Mutations in a minibinder against a Weissella DNA repair methyltransferase

The target was methylated-DNA--protein-cysteine methyltransferase from Weissella, possibly a single domain of it. Its site was a largely helical, positively charged surface with adjoining loops, which the 88-residue starting binder met through its N-terminal loop, its first two helices and the loop between them. All structures and binding effects described here were computed, not measured.

Target sequence: MEYFQVMQTPLGKLTLLSDGQALLGCWFENQKHFGGKYDLTEAEETNTLVLQKAQQWLTDYFAGKAPDVATIPLKLKVSPFQQQVLQALQQLPYGQTVTYKQICHLLTDDEQRAKNLSRAVGHAVGANPFMIFIPCHRVVGSNGSLTGYAGGLARKKALLNLEQATF

Starting binder: MDDDWDKYGGPIDEEYIEDLKNLLKEDKKEFREEGLEILIEILAQLRKEGEKKLYNKLKKDIEEFLEIAEDEFPELAEKFRKEFIEKQ

In silico complex, binder last:
Amino acid sequence: MEYFQVMQTPLGKLTLLSDGQALLGCWFENQKHFGGKYDLTEAEETNTLVLQKAQQWLTDYFAGKAPDVATIPLKLKVSPFQQQVLQALQQLPYGQTVTYKQICHLLTDDEQRAKNLSRAVGHAVGANPFMIFIPCHRVVGSNGSLTGYAGGLARKKALLNLEQATF
Amino acid sequence: MDDDWDKYGGPIDEEYIEDLKNLLKEDKKEFREEGLEILIEILAQLRKEGEKKLYNKLKKDIEEFLEIAEDEFPELAEKFRKEFIEKQ
């Protein structure tokens, strides 16, 4: 059984999904890949303890407090490849950016393979089911361009500005 | 600057699809599997958007790949067949 809550934020509504023990996803309204691999029509609107903790975490985040994401259990229902990409994103420091090239090089030290992976890494970053909790907004192009964001570039810029990131 | 690195998040066009098809040539099975899974996802999106030319070409490319590789990727092959071959 999946449970959900909708939270209002300065950047619009966030839908939070849980199985009662871990967060299964977090999505902005009208974003690409909304709901991920879950059928949200099967979920109940119930404010479980993990959803309450996630909402408090987001309240602190939008207040500029850089809360520790390790306090929120996340359950990844993603491919082995995307799992590697998301795990790399989980290590990205608050207020800093990295490039898609740097993410590719975390997956392999073979230069040609890293380059071959670039489009798939971009897709995996863009399909991140944990908006904000896994910081895909911190990944930028090699020239510093914002490139893309499932929640839209305006939201990406706002998140980076909130974190006082240079980009 | 490496020109190919700045193509992330672009529109789904012929170049985007060809870049992903390079994964189908990778030595590691998990990279070929990820490439195949993404291409099947893109095929569904192209059908939804009415991009008939890109849809027909990509569908044929996936069919040709699976003629050789379906035993290696049985779940993805079954998903593709049910969604794009049997439902025509």

1. Mutating M to T at position 1 and D to I at position 19 had no clear predicted effect. The binder's N-terminus let go of target S142. In helix 1, I19 gave up the aspartate's salt bridge to target R119 but lay against R119 and N116, so nonpolar contact may have compensated. The starting design remained the running best.

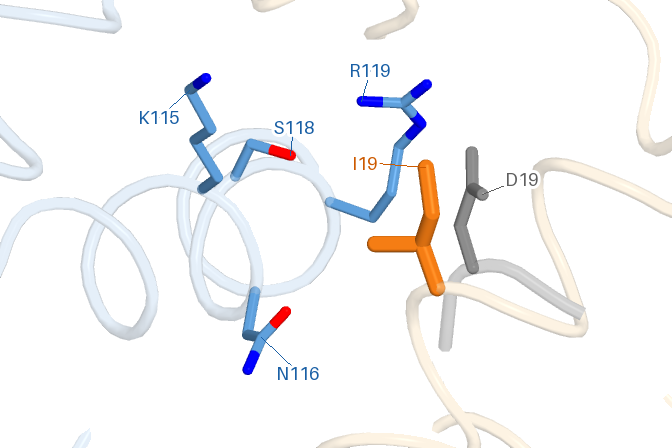
D to I at position 19 near target N116 and R119, with the old side chain gray, the new one orange and target residues blue. Dashes in these pictures mark polar contacts in a single prediction; the text goes by what most predictions agree on, which may be fewer bonds.

2. The candidate with G to R at position 9, D to E at position 19 and E to L at position 34 scored far below the running best. It could not be placed reliably on the target. L34 could not reproduce the glutamate's hydrogen bond to target S79, and R9 brought bulk and positive charge toward a basic surface; either might have contributed.

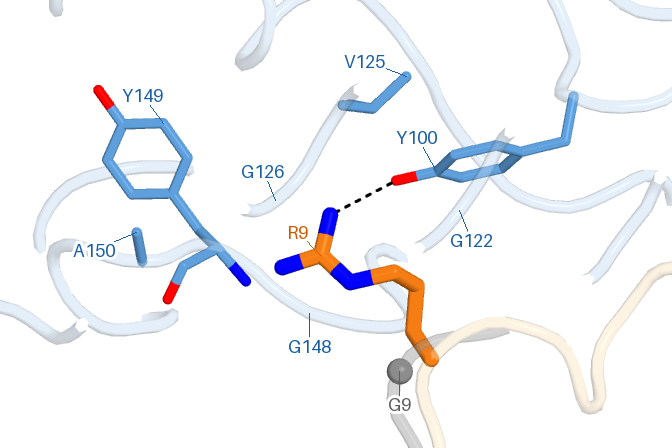
G to R at position 9, near target Y100, G122 and G126.

3. Changing Y to K at position 16, L to E at position 20 and F to H at position 31 was predicted to impair binding severely. No dependable pose emerged. Binder Y16 and L20 had rested on target R119, and F31 on target F81, R113 and L117, so these polar replacements probably stripped away useful nonpolar contact.

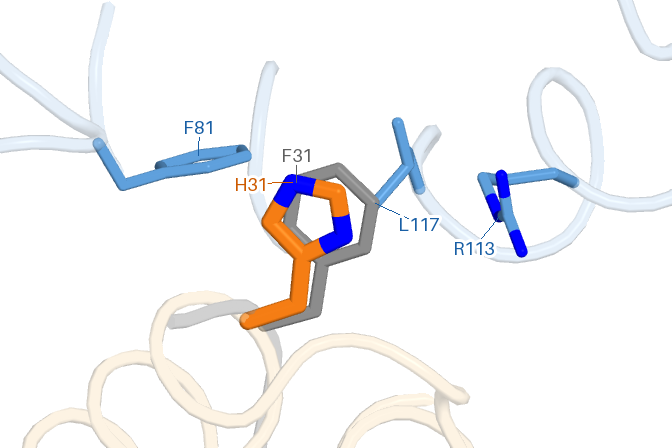
F to H at position 31, overlaid on the earlier pose beside target F81, R113 and L117.

4. For D to K at position 19 with F to V at position 31, the predicted effect was strongly negative. The binder shifted, K19 found no stable partner, and V31 only grazed target R113. Repulsion between K19 and target R119, formerly the aspartate's salt-bridge partner, was plausible but could not be separated from the loss of the aromatic ring.

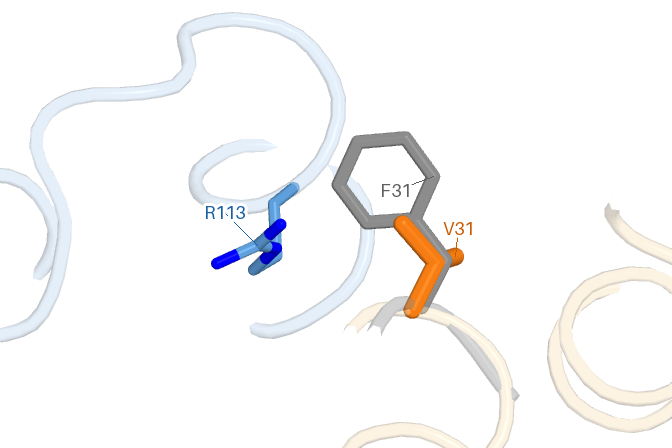
F to V at position 31 near target R113, with the old binder overlaid on the new pose.

5. With D to K at position 4, D to Q at position 19 and E to R at position 37, the candidate scored level with the running best. Salt bridges to target K115 and R119 disappeared, but Q19 hydrogen-bonded to target S118 and the R119 backbone, and the K4 backbone also bonded to S118. Position 37 stayed peripheral. Neither salt bridge appeared essential, and the running best was retained.

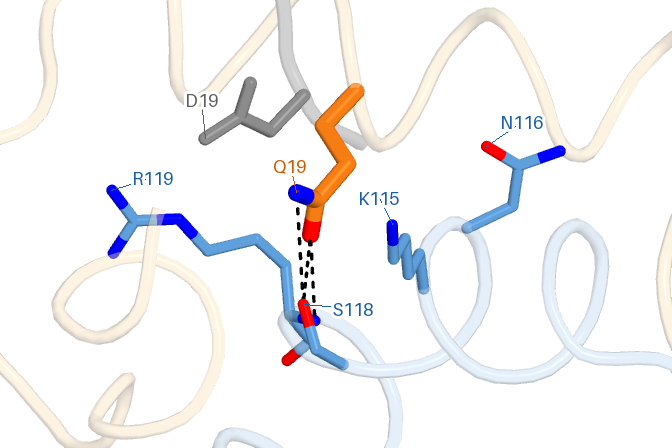
D to Q at position 19, near target S118 and R119.

6. Mutating D to V at position 6 and E to R at position 26 had a large negative predicted effect. The binder's placement became uncertain. Valine could not supply the aspartate's hydrogen bonds to target S142. Binder E26, in the loop between the helices, had paired with target R113 and hydrogen-bonded to N116, so an arginine there might have turned attraction into repulsion.

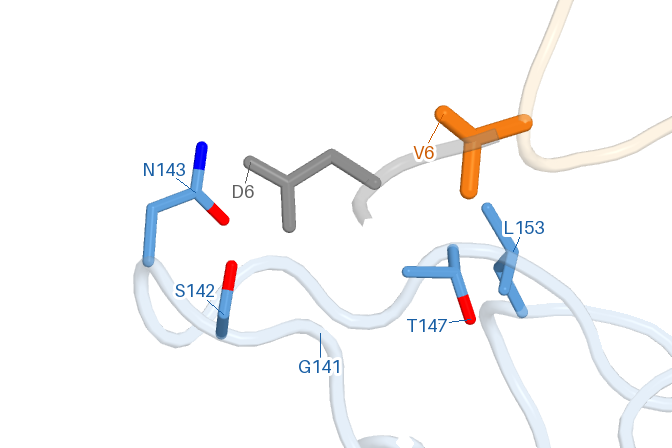
D to V at position 6, overlaid on the earlier pose near target G141 and S142.

7. The combination of K to Q at position 7, E to V at position 26 and E to F at position 34 scored far below the running best. No convincing complex was modelled. Binder K7 had touched target R119, while the two glutamates had bonded to target R113, N116 and S79. Losing E26 was a suspect again, though not in isolation.

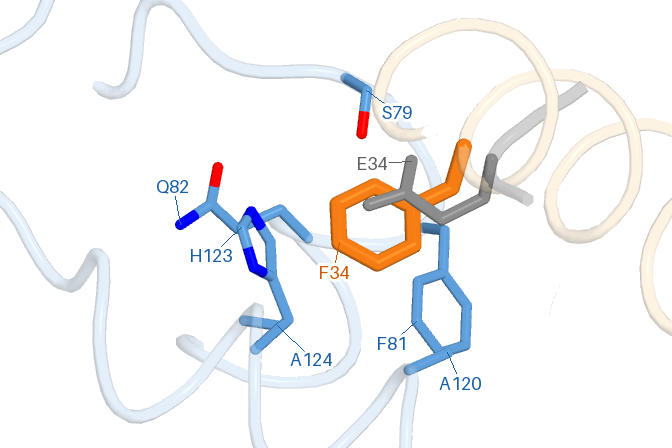
E to F at position 34, near target S79, F81 and H123.

8. Changing M to S at position 1, W to Y at position 5 and Y to P at position 8 left predicted binding about the same. S1 left target S142 and merely brushed K115. Y5 kept the tryptophan's contacts with target K101, C104, A114 and K115, though not H105, and P8 touched target Y100 and G122. The loop apparently tolerated smaller rings, but the candidate was not kept.

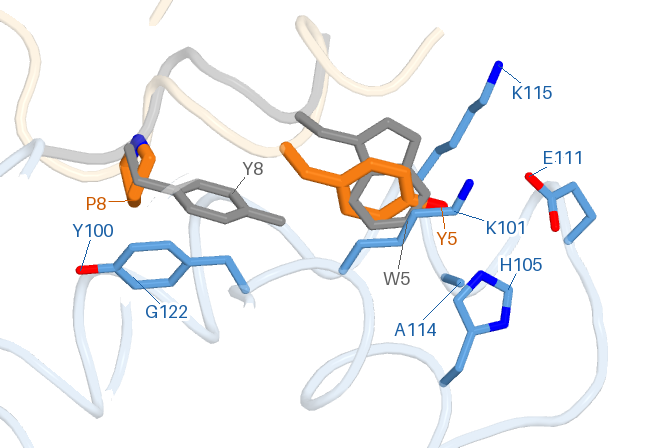
W to Y at position 5 and Y to P at position 8, near target Y100, K101, K115 and G122.

9. Mutating W to Y at position 5, L to V at position 20 and E to Y at position 34 was predicted to improve binding. Y5 hydrogen-bonded to target H105, while V20 drew back from target R119. In helix 2, Y34 traded the bond to target S79 for broad contact with F81, Q82, A120, H123 and A124, hydrogen-bonding to H123 and the A124 backbone. A ring with a polar tip seemed suited to this patch, although the gain belonged to the whole set. This candidate became the running best.

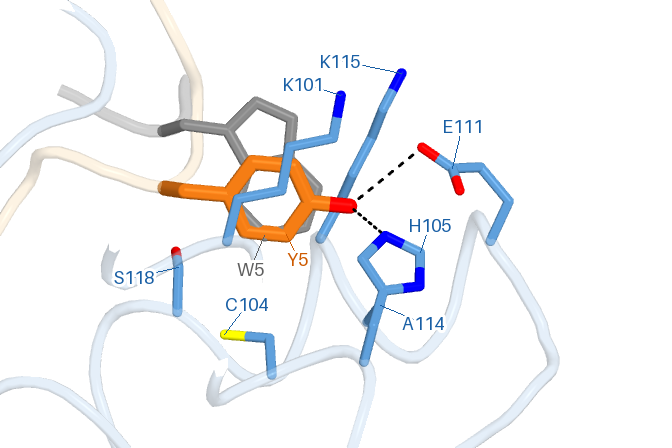
W to Y at position 5, near target K101, C104, H105 and K115.

10. The predicted effect of E to Q at position 26 with Y to R at position 34 was strongly negative. The model gave no trustworthy pose. Glutamine lacked the charge to pair with target R113, and a flexible, charged arginine probably fitted poorly where the tyrosine ring had covered target F81 and A120.

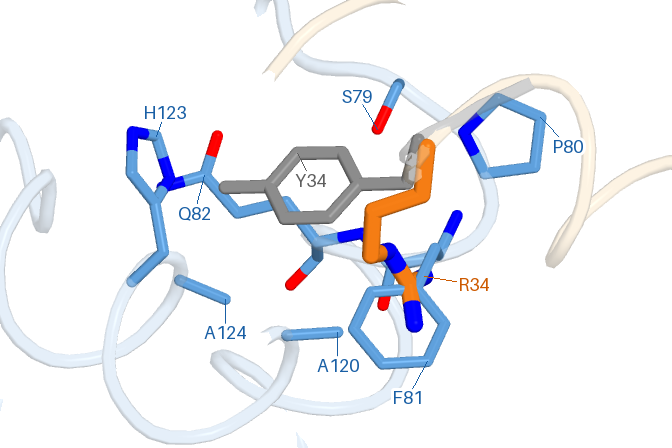
Y to R at position 34, overlaid on the earlier pose near target F81, A120, H123 and A124.

11. The candidate with Y to P at position 8, G to P at position 9 and K to E at position 28 scored below the running best. P8 touched target T147 in place of Y100 and G122, and P9 took over G122. E28 removed a like-charge pairing with target R113 but hardly engaged it. Binder D27 lost its salt bridge to R113, perhaps outweighing that relief.

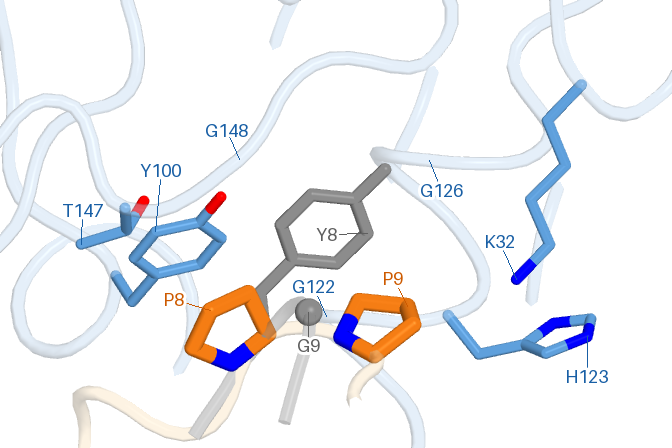
Y to P at position 8 and G to P at position 9, near target Y100, G122 and T147.

12. For D to A at position 6 with D to Y at position 27, the predicted effect was neutral. A6 lost hold of target G141 and S142, and Y27 leaned on target R113 instead of forming a salt bridge. Binder Y8 gained a hydrogen bond to target H33. Both aspartates seemed replaceable here, which pointed toward position 26 in candidate 6. The running best stood.

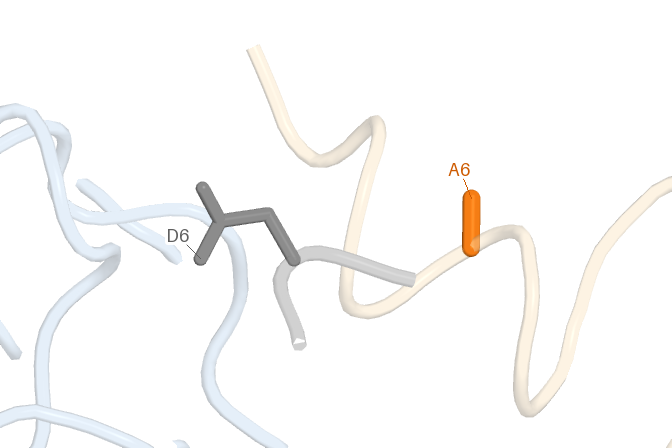
D to A at position 6, with the old binder overlaid on the new pose and no target residue close enough to draw.

13. With Y to P at position 8, G to P at position 9 and E to K at position 30, the candidate scored above the running best and replaced it. P8 contacted target Y100 and T147, while P9 made only glancing contacts. K30 hydrogen-bonded to target Q84, which the glutamate had only skimmed in the preceding best design, and binder D2 gained a salt bridge to target K101. Candidate 11 had the same prolines, so the difference lay in gaining K30, keeping K28, or both.

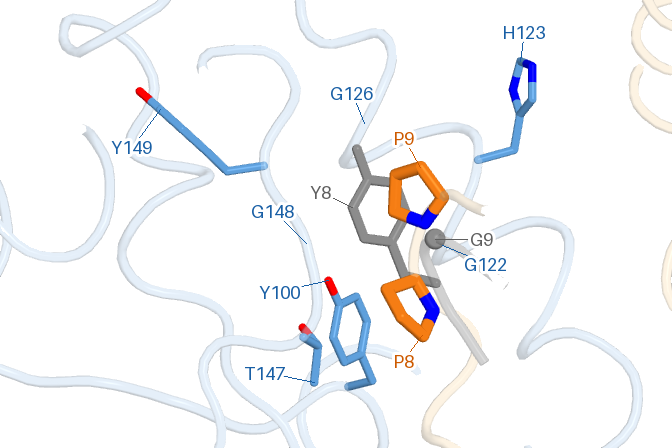
Y to P at position 8 and G to P at position 9, near target Y100, G126 and T147.

14. Mutating Y to F at position 5, P to L at position 9 and L to A at position 23 was predicted to impair binding greatly. No reliable pose was found. F5 lacked the hydroxyl that had bonded to target H105 and E111, L9 may have loosened the loop, and A23 shortened a side chain that had reached target A120. Their separate costs were unknown.

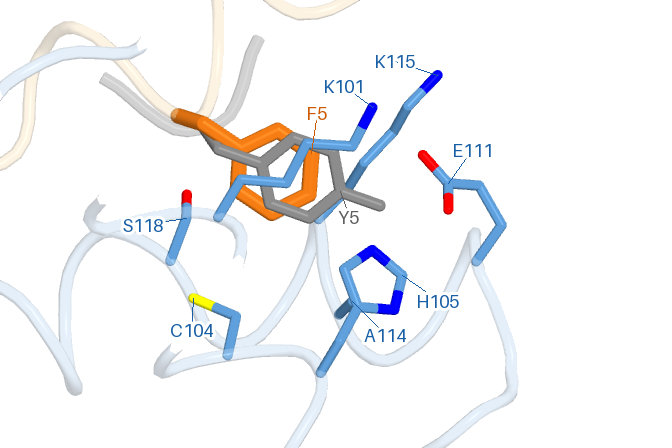
Y to F at position 5, near target H105, E111 and K115.

15. For D to S at position 3 with F to V at position 31, the predicted effect was positive, and the candidate became the running best. The S3 backbone hydrogen-bonded to target S142, which the aspartate had scarcely reached. V31 kept target F81 and L117 but released R113. Binder Y16 gained a hydrogen bond to target H123 as Y34 lost its own. Valine was thus acceptable here, suggesting that candidate 4 had suffered from K19 or from its different background, which lacked Y34.

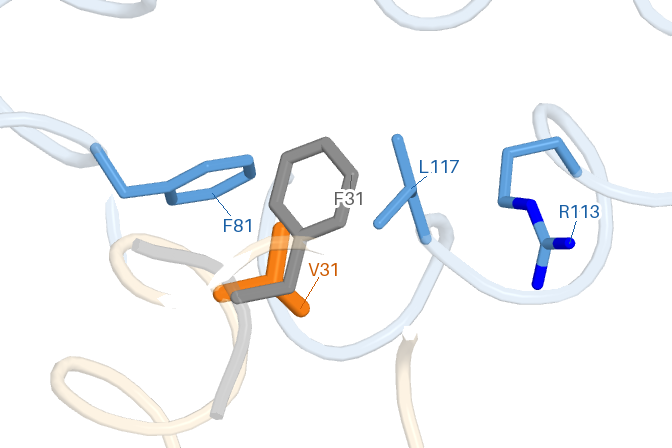
F to V at position 31, near target F81, R113 and L117.

16. Changing D to V at position 2, Y to F at position 16 and E to G at position 41 put the candidate far below the running best. Its position on the target was unresolved. The mutations removed the groups that had bonded to target K101, H123 and H33, and glycine may also have destabilized helix 2.

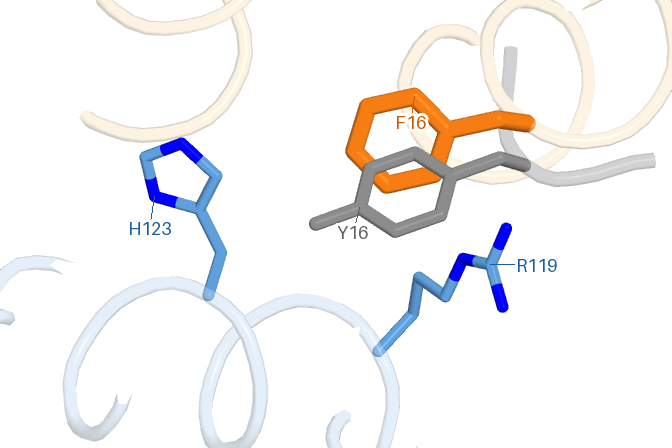
Y to F at position 16, near target R119 and H123.

17. Mutating V to T at position 31 and E to M at position 37 had a strongly negative predicted effect. The binder moved. T31 left target F81 and L117 to hydrogen-bond with T108, while the previously marginal position 37 settled against target P80, F81 and Q84. A hydroxyl may have been unsuited to the hydrophobic patch, or methionine may have drawn the helix out of place.

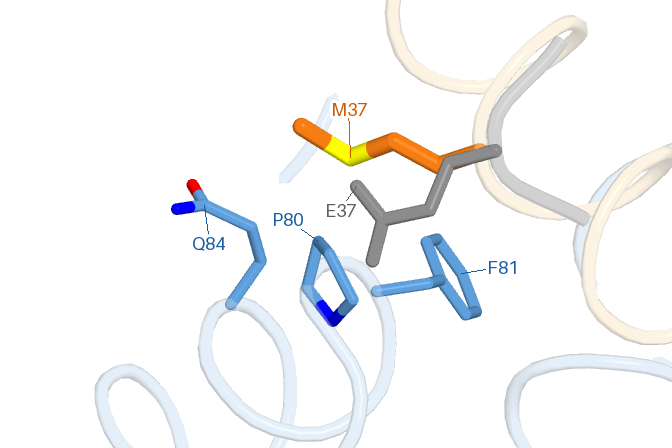
E to M at position 37 near target P80, F81 and Q84, with the old binder overlaid on the new pose.

18. Finally, Y to R at position 16 with E to K at position 41 was predicted to impair binding severely. No credible pose remained. R16 would have brought positive charge beside target R119, and K41 replaced a carboxylate that had hydrogen-bonded to target H33 and H123. Either change could have been responsible.

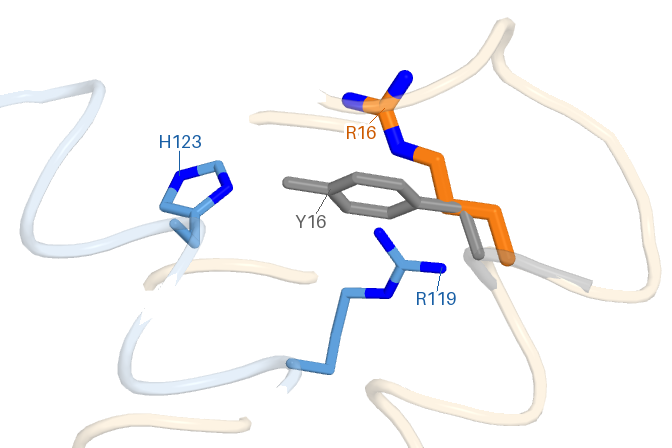
Y to R at position 16, overlaid on the earlier pose beside target R119 and H123.

Candidate 15 was the overall best, carrying the mutations of candidates 9, 13 and 15. It scored far above the starting design, and its interface was predicted with confidence.

Final binder: MDSDYDKPPGPIDEEYIEDVKNLLKEDKKKVREYGLEILIEILAQLRKEGEKKLYNKLKKDIEEFLEIAEDEFPELAEKFRKEFIEKQ

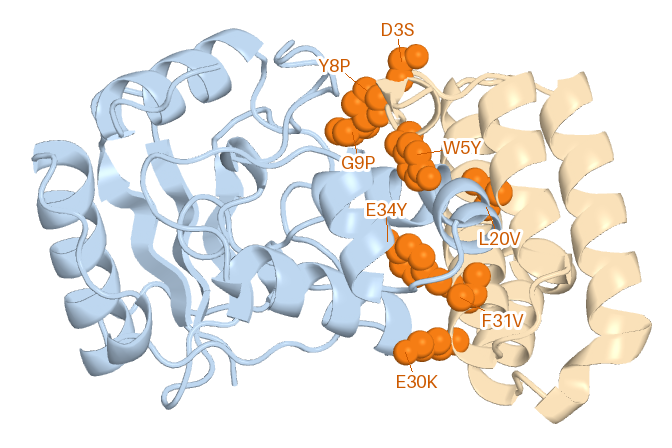
The final complex, with the target pale blue, the binder pale orange and side chains that differ from the start as orange spheres.

The predictions favored binder tyrosines that combined ring contact with hydrogen bonding: Y5 among target K101, C104, H105, E111 and K115; Y16 at target R119 and H123; and Y34 across target F81, A120, H123 and A124. They also favored a nonpolar residue at position 31 against target F81 and L117, and retention of E26 near target R113 and N116 and E41 beside target H33 and H123. S3, P8, P9 and K30 accompanied predicted gains, whereas positions 1, 4, 6, 19 and 27 accepted some substitutions with little change.

The predictions disfavored positive charge at binder positions 16, 19 and 26, which faced target arginines, and polar side chains at position 31. Leucine, phenylalanine and arginine at position 34, and every replacement of Y16, E26 or E41, appeared only in candidates that scored far lower. Because mutations were always made in groups, these preferences remained inferences.